# Changes to a minibinder against pyridoxamine 5'-phosphate oxidase

The target was a pyridoxamine 5'-phosphate oxidase from Nocardioides, and the binder was a three-helix miniprotein of 66 residues.

Target sequence: MTNERWYANHFRELSPDECLELLGSCPVGRIAYSVEGGPVVLPVNHVLDGGDILFRTSPHTELGRTMISGHVAFQVDQFDETDLTGWSVLVRGSAEYDDSDVSIPEDRPAPWADGTRNLVVRIRPRLVTGRRLLPG

Starting binder sequence: SDRLTRAEKYELFRLIMAAPQLGDEDDREVADSLAGRAVDAMRNGDGEEARRLIRELRDHIEENLR

Backbone model:
């Protein structure tokens, strides 16, 4: 690690492996995606499967009714105001609906009234970046 | 007051994490310099200076985010 700039002692870029570990350590993230009416951001409870990000969503939400295409973003962060430390991880990639047998907790014990069940979305990362605010 | 509020600390954190999203390398360098100075001011207990730097950083990012 090279400290060529004086502020590099305050925050540093995270490696992809560090980012994946942090993504797996935090149960809530936000998917950002585009729909005809503009961009949408949706908080989700996610898990990792290999390097991919999985979560469930209702077929009745805008995400569940929208065909996901093109690029999506996924973001997780954490800040400890007592220690004045924290981190943020940004994933850019693609999303698709996934019928694979993955152990994600059901977020609704019964089907919706019309008989449908929640969907699984898989995000395949193309670029993973992050930054950490270091202690003093 | 010389101490940042919880909300002000979260704003500085947000701005630090947003700075890499600026498209222009020179803009990112300015943002990182302002952010580092704000962290120093906050940790040294100089809340007025930290707030001033946070405002400058916010304005810089909002003008240049792409």
């Amino acid at each position: 690690m090279t400290n060529e700039r004086w502020y590099a002692n305050h925050f540093r870029e995270l490696s992809p492996d560090e980012c994946l570990e942090l993504l797996g350590s935090c149960p809530v993230g936000r998917i950002a995606y585009s729909v005809e009416g503009g961009p949408v951001v949706l908080p989700v409870n996610h898990v990792l499967d290999g390097g991919d990000i999985l979560f469930r969503t209702s077929p009745h939400t805008e995400l569940g009714r929208t065909m996901i295409s093109g690029h999506v973003a996924f973001q997780v962060d954490q800040f400890d105001e007592t220690d004045l430390t924290g981190w943020s991880v940004l994933v850019r990639g693609s999303a698709e609906y996934d019928d694979s047998d993955v152990s994600i907790p059901e977020d609704r014990p019964a089907p919706w009234a019309d008989g449908t069940r929640n969907l699984v979305v898989r995000i395949r990362p193309r670029l993973v970046t992050g930054r950490r605010l270091l202690p003093g | 007051s010389d101490r940042l509020t919880r909300a002000e600390k979260y704003e500085l954190f947000r701005l630090i994490m947003a700075a890499p999203q600026l498209g222009d390398e020179d803009d990112r360098e300015v943002a990182d310099s302002l952010a580092g100075r704000a962290v120093d001011a906050m940790r040294n207990g100089d809340g007025e200076e930290a707030r001033r730097l946070i405002r400058e950083l916010r304005d810089h990012i909002e003008e240049n985010l792409r």

The site on the target included a helical stretch bearing Trp6, Tyr7 and His10, and strands carrying Phe11, Phe79, Leu84, Trp87 and Leu133. Among these aromatic and nonpolar groups lay charged ones, including Arg5, Asp77, Glu81 and Arg131.

All structures here were modelled, and the effects on binding are estimates that no experiment has tested. Each trial changed the best design so far, called the incumbent, and was compared with it. The first incumbent was the starting design, which could not be placed on the target with confidence.

## Trial 1: lysine 9 to proline

Changing lysine 9 to proline, in the binder's first helix, left predicted binding about the same. Pro9 rested against the target's Phe79, whereas Lys9 had no reliable placement for comparison. A proline ring can sit well on an aromatic face, but this contact brought no clear advantage, and the starting design remained the incumbent.

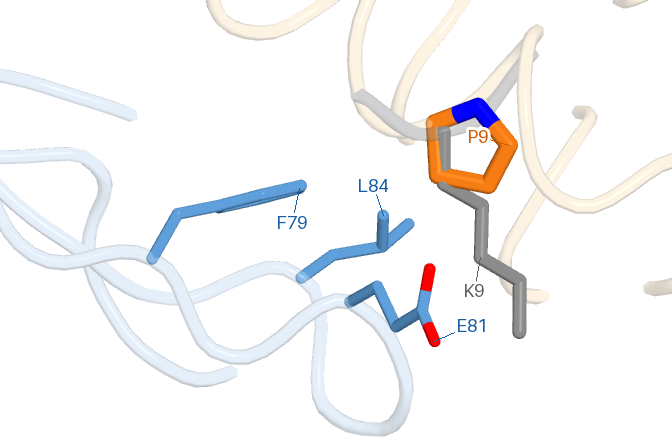
Lysine 9 to proline, with the old side chain in gray, the new one in orange and the target's Phe79, Glu81 and Leu84 in blue. Throughout, dashed lines are the polar contacts of just the one model drawn; the text counts only contacts that most of the models share.

## Trial 2: proline 20 to tryptophan, valine 39 to serine

Proline 20 to tryptophan in the first helix, together with valine 39 to serine in the second, was predicted to weaken binding. One change added a bulky ring and the other replaced a nonpolar group with a hydroxyl. Neither design had a dependable position on the target, so contacts could not explain the result. The pair was dropped.

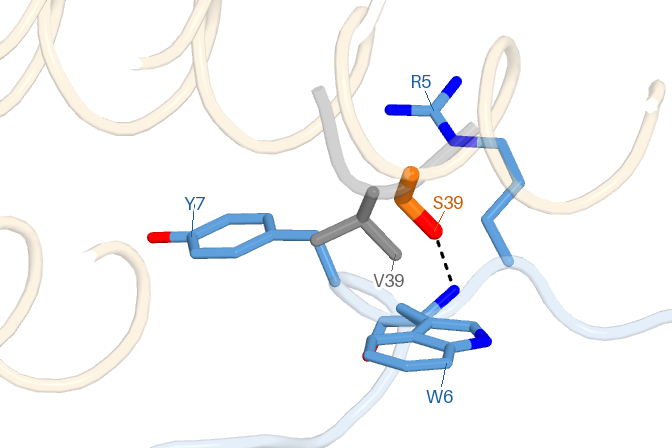
Valine 39 to serine, with the old binder laid onto the new pose and the target's Arg5, Trp6 and Tyr7 drawn.

## Trial 3: lysine 9 to phenylalanine, phenylalanine 13 to tryptophan

With lysine 9 changed to phenylalanine and phenylalanine 13 to tryptophan, the modelled interface deteriorated. These positions lay one turn apart on the first helix. Adding aromatic surface there left the binder's placement as uncertain as before, and neither change was kept.

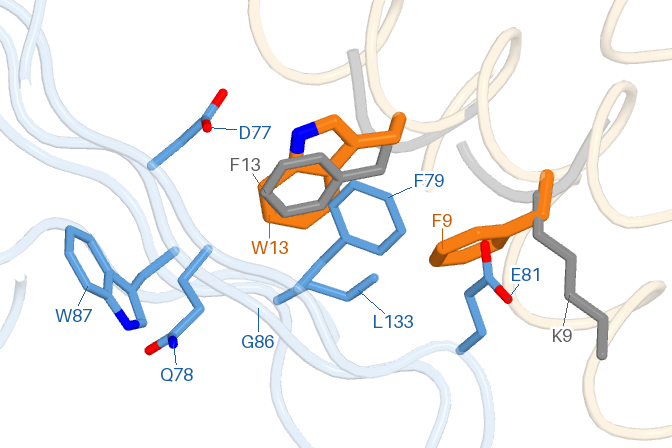
Lysine 9 to phenylalanine and phenylalanine 13 to tryptophan, with target residues including Asp77, Phe79 and Trp87.

## Trial 4: valine 39 to asparagine

The single change of valine 39 to asparagine was predicted to weaken binding and was discarded. No trustworthy contacts were available for either design. Both this variant and the earlier serine made the position polar, which suggested, without proving, a preference for a nonpolar side chain.

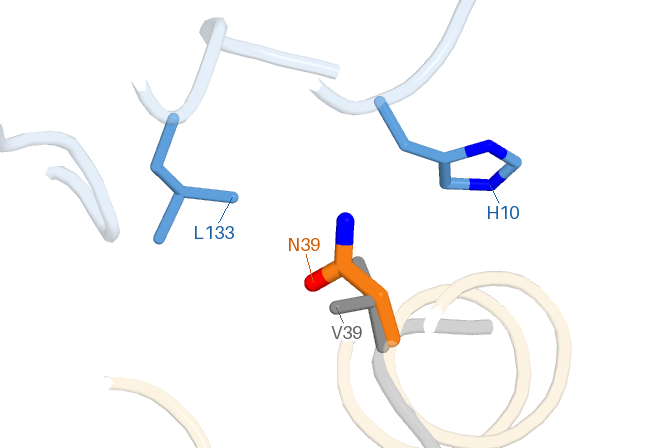
Valine 39 to asparagine, shown with the target's His10 and Leu133.

## Trial 5: isoleucine 16 to methionine, aspartate 40 to serine

This trial combined isoleucine 16 to methionine with aspartate 40 to serine, and the modelled interface deteriorated. The first helix traded a branched side chain for a flexible one, while the second lost a negative charge. With the binder still lacking a settled position, the cause stayed unclear, and the starting design was retained.

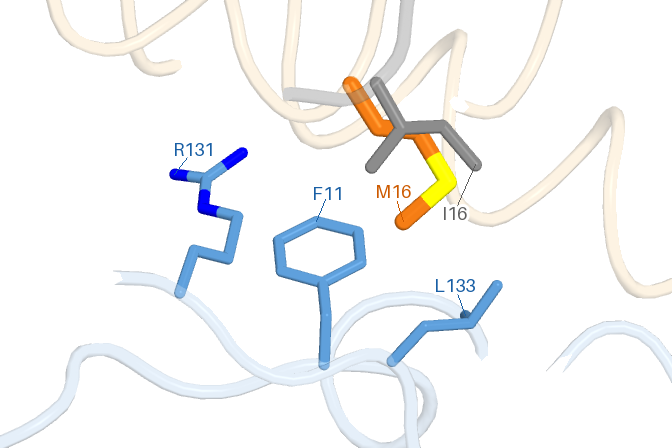
Isoleucine 16 to methionine, shown with the target's Phe11, Arg131 and Leu133.

## Trial 6: lysine 9 to proline, glycine 36 to alanine

Lysine 9 to proline, now paired with glycine 36 to alanine, was predicted to strengthen binding, and this design became the incumbent. In place of an uncertain arrangement, Pro9 again met the target's Phe79, and Ala36 on the second helix nestled among the target's Trp6, Tyr7, His10 and Phe11.

Since the proline alone had made little difference, the comparison pointed to the alanine, at least alongside Pro9. Its methyl group probably filled a small space among the rings. Alanine also favors a helix more than glycine does.

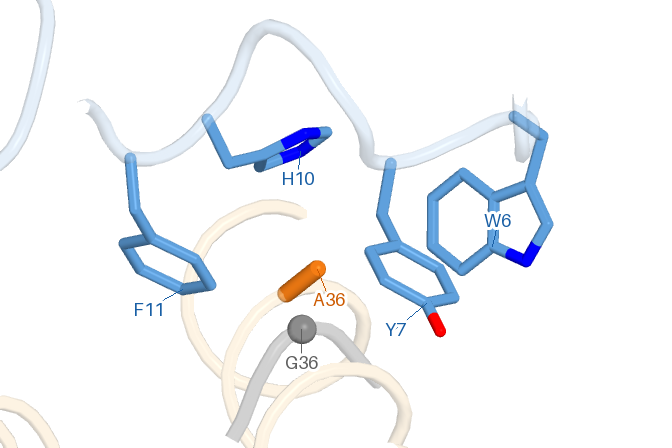
Glycine 36 to alanine, shown with the target's Trp6, Tyr7, His10 and Phe11.

## Trial 7: isoleucine 16 to tryptophan, proline 20 to glutamate

When isoleucine 16 was changed to tryptophan and proline 20 to glutamate, the modelled interface deteriorated. In the incumbent, Ile16 lay against the target's Phe11 and Leu133 and made a backbone hydrogen bond to its Arg131, which the binder's Pro20 also touched. The variant could no longer be placed reliably and was dropped. Tryptophan may have been too large, although its effect was not separated from the glutamate's.

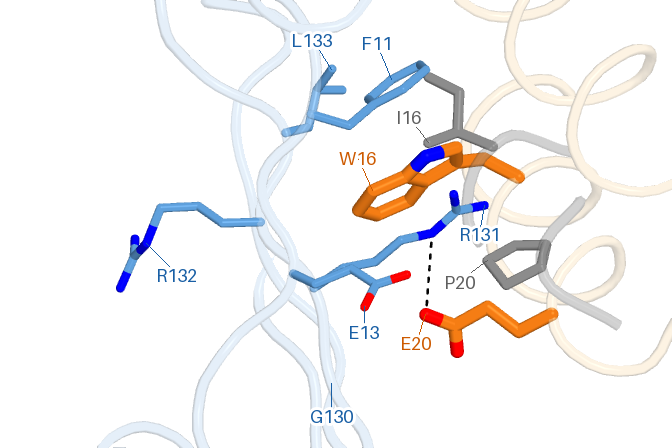
Isoleucine 16 to tryptophan and proline 20 to glutamate, with target residues including Phe11, Glu13, Arg131 and Leu133.

## Trial 8: methionine 42 to alanine

Changing methionine 42 to alanine in the second helix improved the modelled interface and was carried forward. Met42 had pressed against the target's Leu84, which Ala42 only grazed. The binder's Arg43 also stopped packing against Leu84, while its Pro9 gained contact with the target's Glu81. Less contact in one place thus accompanied a better prediction, perhaps because the long methionine had hindered the helices from settling.

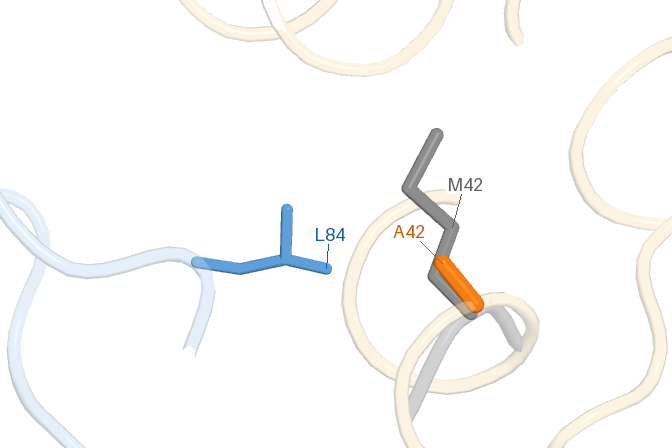
Methionine 42 to alanine, shown with the target's Leu84.

## Trial 9: isoleucine 16 to leucine, alanine 19 to glutamate

Isoleucine 16 to leucine, made with alanine 19 to glutamate, was predicted to weaken binding greatly. Ile16 had engaged the target's Phe11, Leu133 and Arg131, while Ala19 had just brushed that arginine. Afterward the binder had no dependable placement. Leucine matches isoleucine in size but branches differently, so shape may have mattered, though the new charge could equally have been responsible. The incumbent stood.

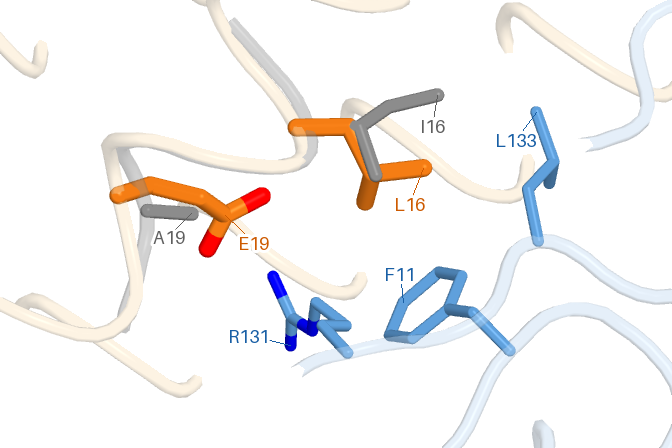
Isoleucine 16 to leucine and alanine 19 to glutamate, with the target's Phe11, Arg131 and Leu133.

## Trial 10: serine 33 to tyrosine, arginine 52 to glutamate

After serine 33 was changed to tyrosine and arginine 52 to glutamate, the modelled interface improved, and both were kept. Ser33 had touched the target's Tyr7, whereas Tyr33 reached its Trp6 as well. The binder's Glu29 also gained a hydrogen bond to Tyr7. Position 52, on the third helix, had no stable target contact in either form. Added aromatic packing was the more visible explanation, but the tyrosine was not tested alone.

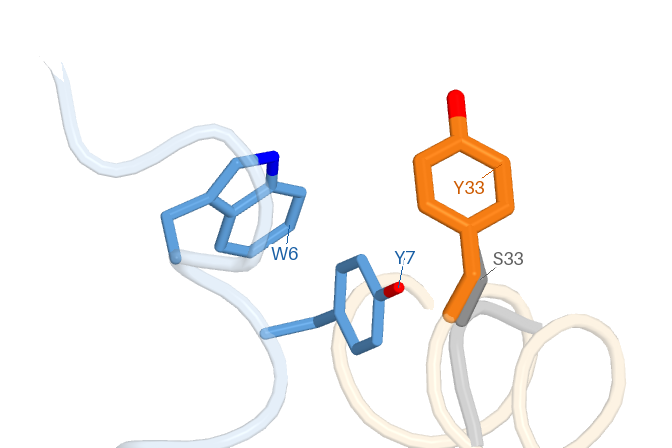
Serine 33 to tyrosine, shown with the target's Trp6 and Tyr7.

## Trial 11: proline 9 to alanine, tyrosine 10 to tryptophan, glycine 23 to proline

Together, proline 9 to alanine, tyrosine 10 to tryptophan and glycine 23 to proline were predicted to strengthen binding, giving a new incumbent. Ala9 kept the contact with the target's Phe79 but lost that with Glu81. Trp10, like the tyrosine, lay against both and hydrogen-bonded to Glu81. The binder's Arg6 newly met Glu81 and formed a salt bridge, while loop position 23 still had no steady target contact.

Alanine may have relaxed the helix, tryptophan offered a broader ring, and proline may have stiffened the loop. The trial could not divide the credit.

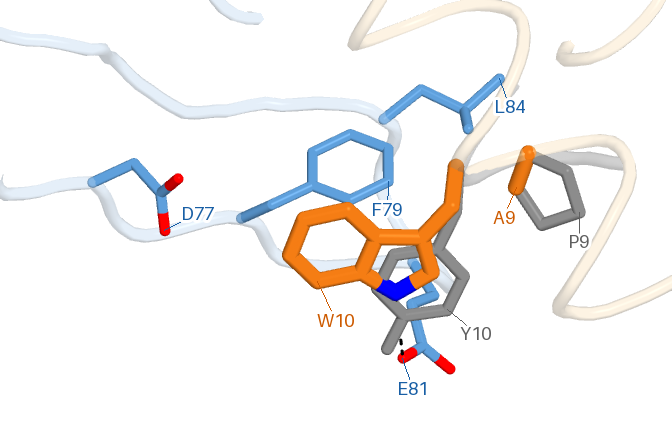
Proline 9 to alanine and tyrosine 10 to tryptophan, with the target's Asp77, Phe79, Glu81 and Leu84.

## Trial 12: proline 20 to asparagine, glutamate 29 to leucine

With proline 20 changed to asparagine and glutamate 29 to leucine, the modelled interface deteriorated sharply, and the pair was rejected. Asn20 preserved the contact with the target's Arg131 and added a hydrogen bond to its Glu13. On the second helix, however, Glu29 had formed a salt bridge with the target's Arg5 and had both touched and hydrogen-bonded to Tyr7. Leu29 scarcely reached Tyr7. Losing these polar interactions plausibly outweighed anything the asparagine added.

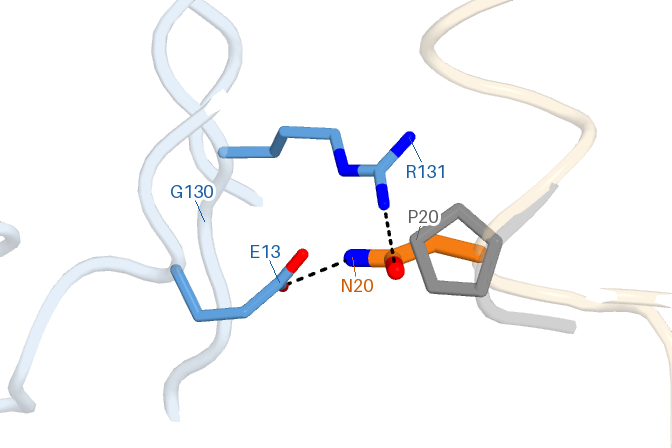
Proline 20 to asparagine, shown with the target's Glu13, Gly130 and Arg131.

## Trial 13: alanine 9 to tryptophan, tyrosine 33 to methionine

Alanine 9 to tryptophan, combined with tyrosine 33 to methionine, was predicted to weaken binding substantially. Trp9 touched the target's Leu84 as well as Phe79, but the binder's Arg43 lost its hydrogen bond to the backbone of the target's Asp83. Met33 retained the target's Tyr7 and gave up Trp6. Crowding near Leu84, lost aromatic packing or both may have been responsible, and neither change was kept.

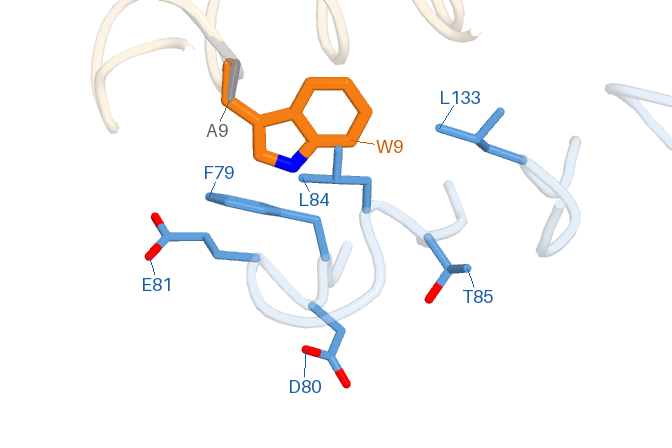
Alanine 9 to tryptophan, with target residues including Phe79, Glu81 and Leu84.

## Trial 14: phenylalanine 13 to glutamine, isoleucine 16 to alanine, proline 20 to tyrosine

This trial changed phenylalanine 13 to glutamine, isoleucine 16 to alanine and proline 20 to tyrosine, and the modelled interface deteriorated severely. Phe13 had sat against the target's Asp77, Phe79, Gly86 and Trp87, with Ile16 and Pro20 continuing the contact across its Phe11, Leu133 and Arg131. The variant had no reliable position on the target, probably because much of the first helix's nonpolar face was gone. It was discarded.

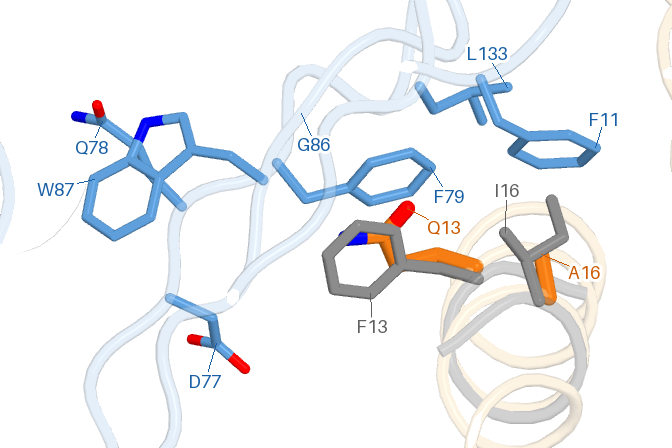
Phenylalanine 13 to glutamine and isoleucine 16 to alanine, with target residues including Phe11, Phe79, Trp87 and Leu133.

## Trial 15: tryptophan 10 to arginine

Changing tryptophan 10 to arginine left the modelled interface about as good as before. Arg10 lay against the target's Phe79 and Glu81 as Trp10 had, with a salt bridge to Glu81 replacing the hydrogen bond. Arginine's long chain and charged tip apparently made an even trade for the ring, and the incumbent kept its tryptophan.

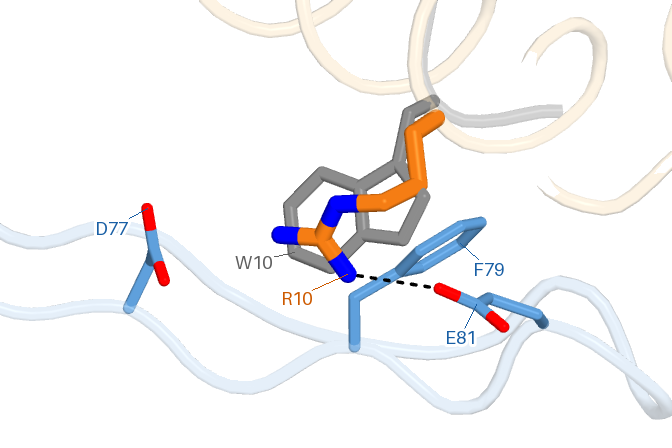
Tryptophan 10 to arginine, shown with the target's Asp77, Phe79 and Glu81.

## Trial 16: arginine 14 to leucine, glutamate 48 to lysine

Arginine 14 to leucine and glutamate 48 to lysine together had little effect on predicted binding and were not adopted. These positions, on the first and third helices, made no persistent contact with the target before or after, consistent with the neutral result.

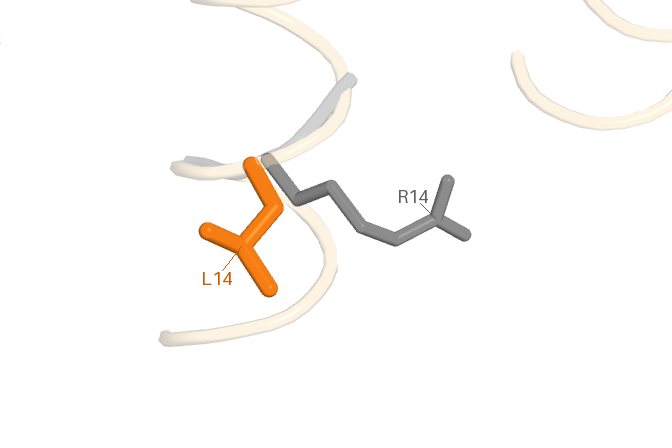
Arginine 14 to leucine, with no target residue close enough to be drawn.

## Trial 17: tryptophan 10 to arginine, glutamate 62 to leucine

Tryptophan 10 to arginine, this time with glutamate 62 to leucine, was predicted to strengthen binding, and both changes were kept. Arg10 again preserved the packing and formed a salt bridge with the target's Glu81, while the binder's Ala35 lost contact with the target's Phe11. Because the arginine alone had been neutral, the gain seemed to require Leu62. Yet this third-helix position had no steady target contact in either design, so the contacts did not explain it.

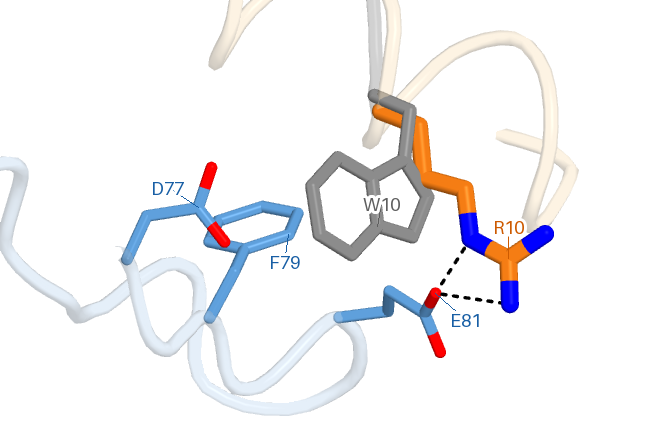
Tryptophan 10 to arginine, drawn beside the target's Asp77, Phe79 and Glu81.

## Trial 18: aspartate 32 to serine, arginine 37 to proline, aspartate 40 to asparagine

When aspartate 32 was changed to serine, arginine 37 to proline and aspartate 40 to asparagine, the modelled interface deteriorated greatly, and the incumbent stood. Ser32 still touched the target's Tyr7 but lost the aspartate's contact with Phe11 and its salt bridge with Arg131. Pro37 stayed against the target's Trp6, Asn40 kept the hydrogen bond to its His10, and the binder's Ala35 regained Phe11. The lost salt bridge and a proline within the second helix were both plausible causes.

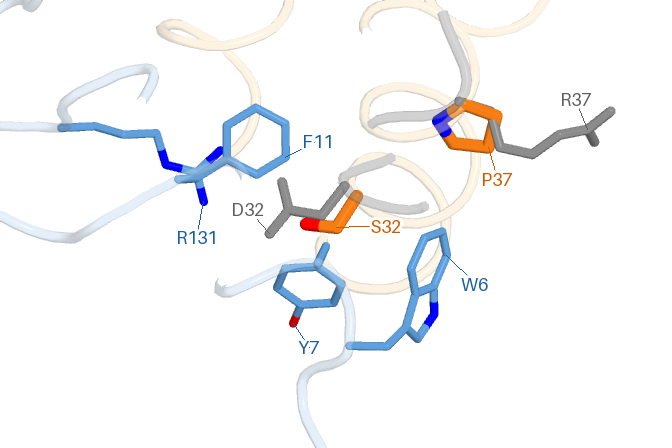
Aspartate 32 to serine and arginine 37 to proline, with the target's Trp6, Tyr7, Phe11 and Arg131.

## The final design

The best design came from trial 17 and was predicted to bind far better than the start, with a confidently modelled interface. It carried lysine 9 to alanine, tyrosine 10 to arginine, glycine 23 to proline, serine 33 to tyrosine, glycine 36 to alanine, methionine 42 to alanine, arginine 52 to glutamate and glutamate 62 to leucine.

Final binder sequence: SDRLTRAEARELFRLIMAAPQLPDEDDREVADYLAARAVDAARNGDGEEARELIRELRDHILENLR

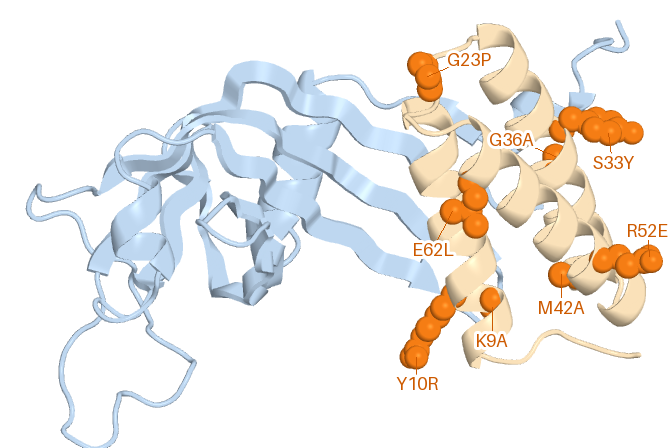
The whole final complex, with the target in pale blue, the binder in pale orange and the side chains that differ from the start as orange spheres.

## What this target wants from a binder

On the first helix, the predictions favored keeping a nonpolar ridge: Phe13 against the target's Phe79 and Trp87, Ile16 against its Phe11 and Leu133, and Pro20 against its Arg131. They also favored a small residue at binder position 9 and polar partners for the target's Glu81, supplied by Arg6 and by arginine or tryptophan at position 10.

On the second helix, they favored aromatic Tyr33 and small Ala36 against the rings around the target's Trp6 and Tyr7, nonpolar Val39 against its His10 and Leu133, and alanine over methionine at position 42. Acidic Glu29 and Asp32 paired with the target's Arg5 and Arg131, while Asp40 hydrogen-bonded to its His10 and Arg43 to the backbone of its Asp83, Leu84 and Leu134.

The predictions argued against replacing the binder's Ile16, stripping the ring from position 13, placing a large aromatic residue at 9, making 39 polar, removing the acids at 29 or 32, and putting proline at 37. Most of these warnings came from combined changes, so they apply more firmly to the combinations than to any single residue.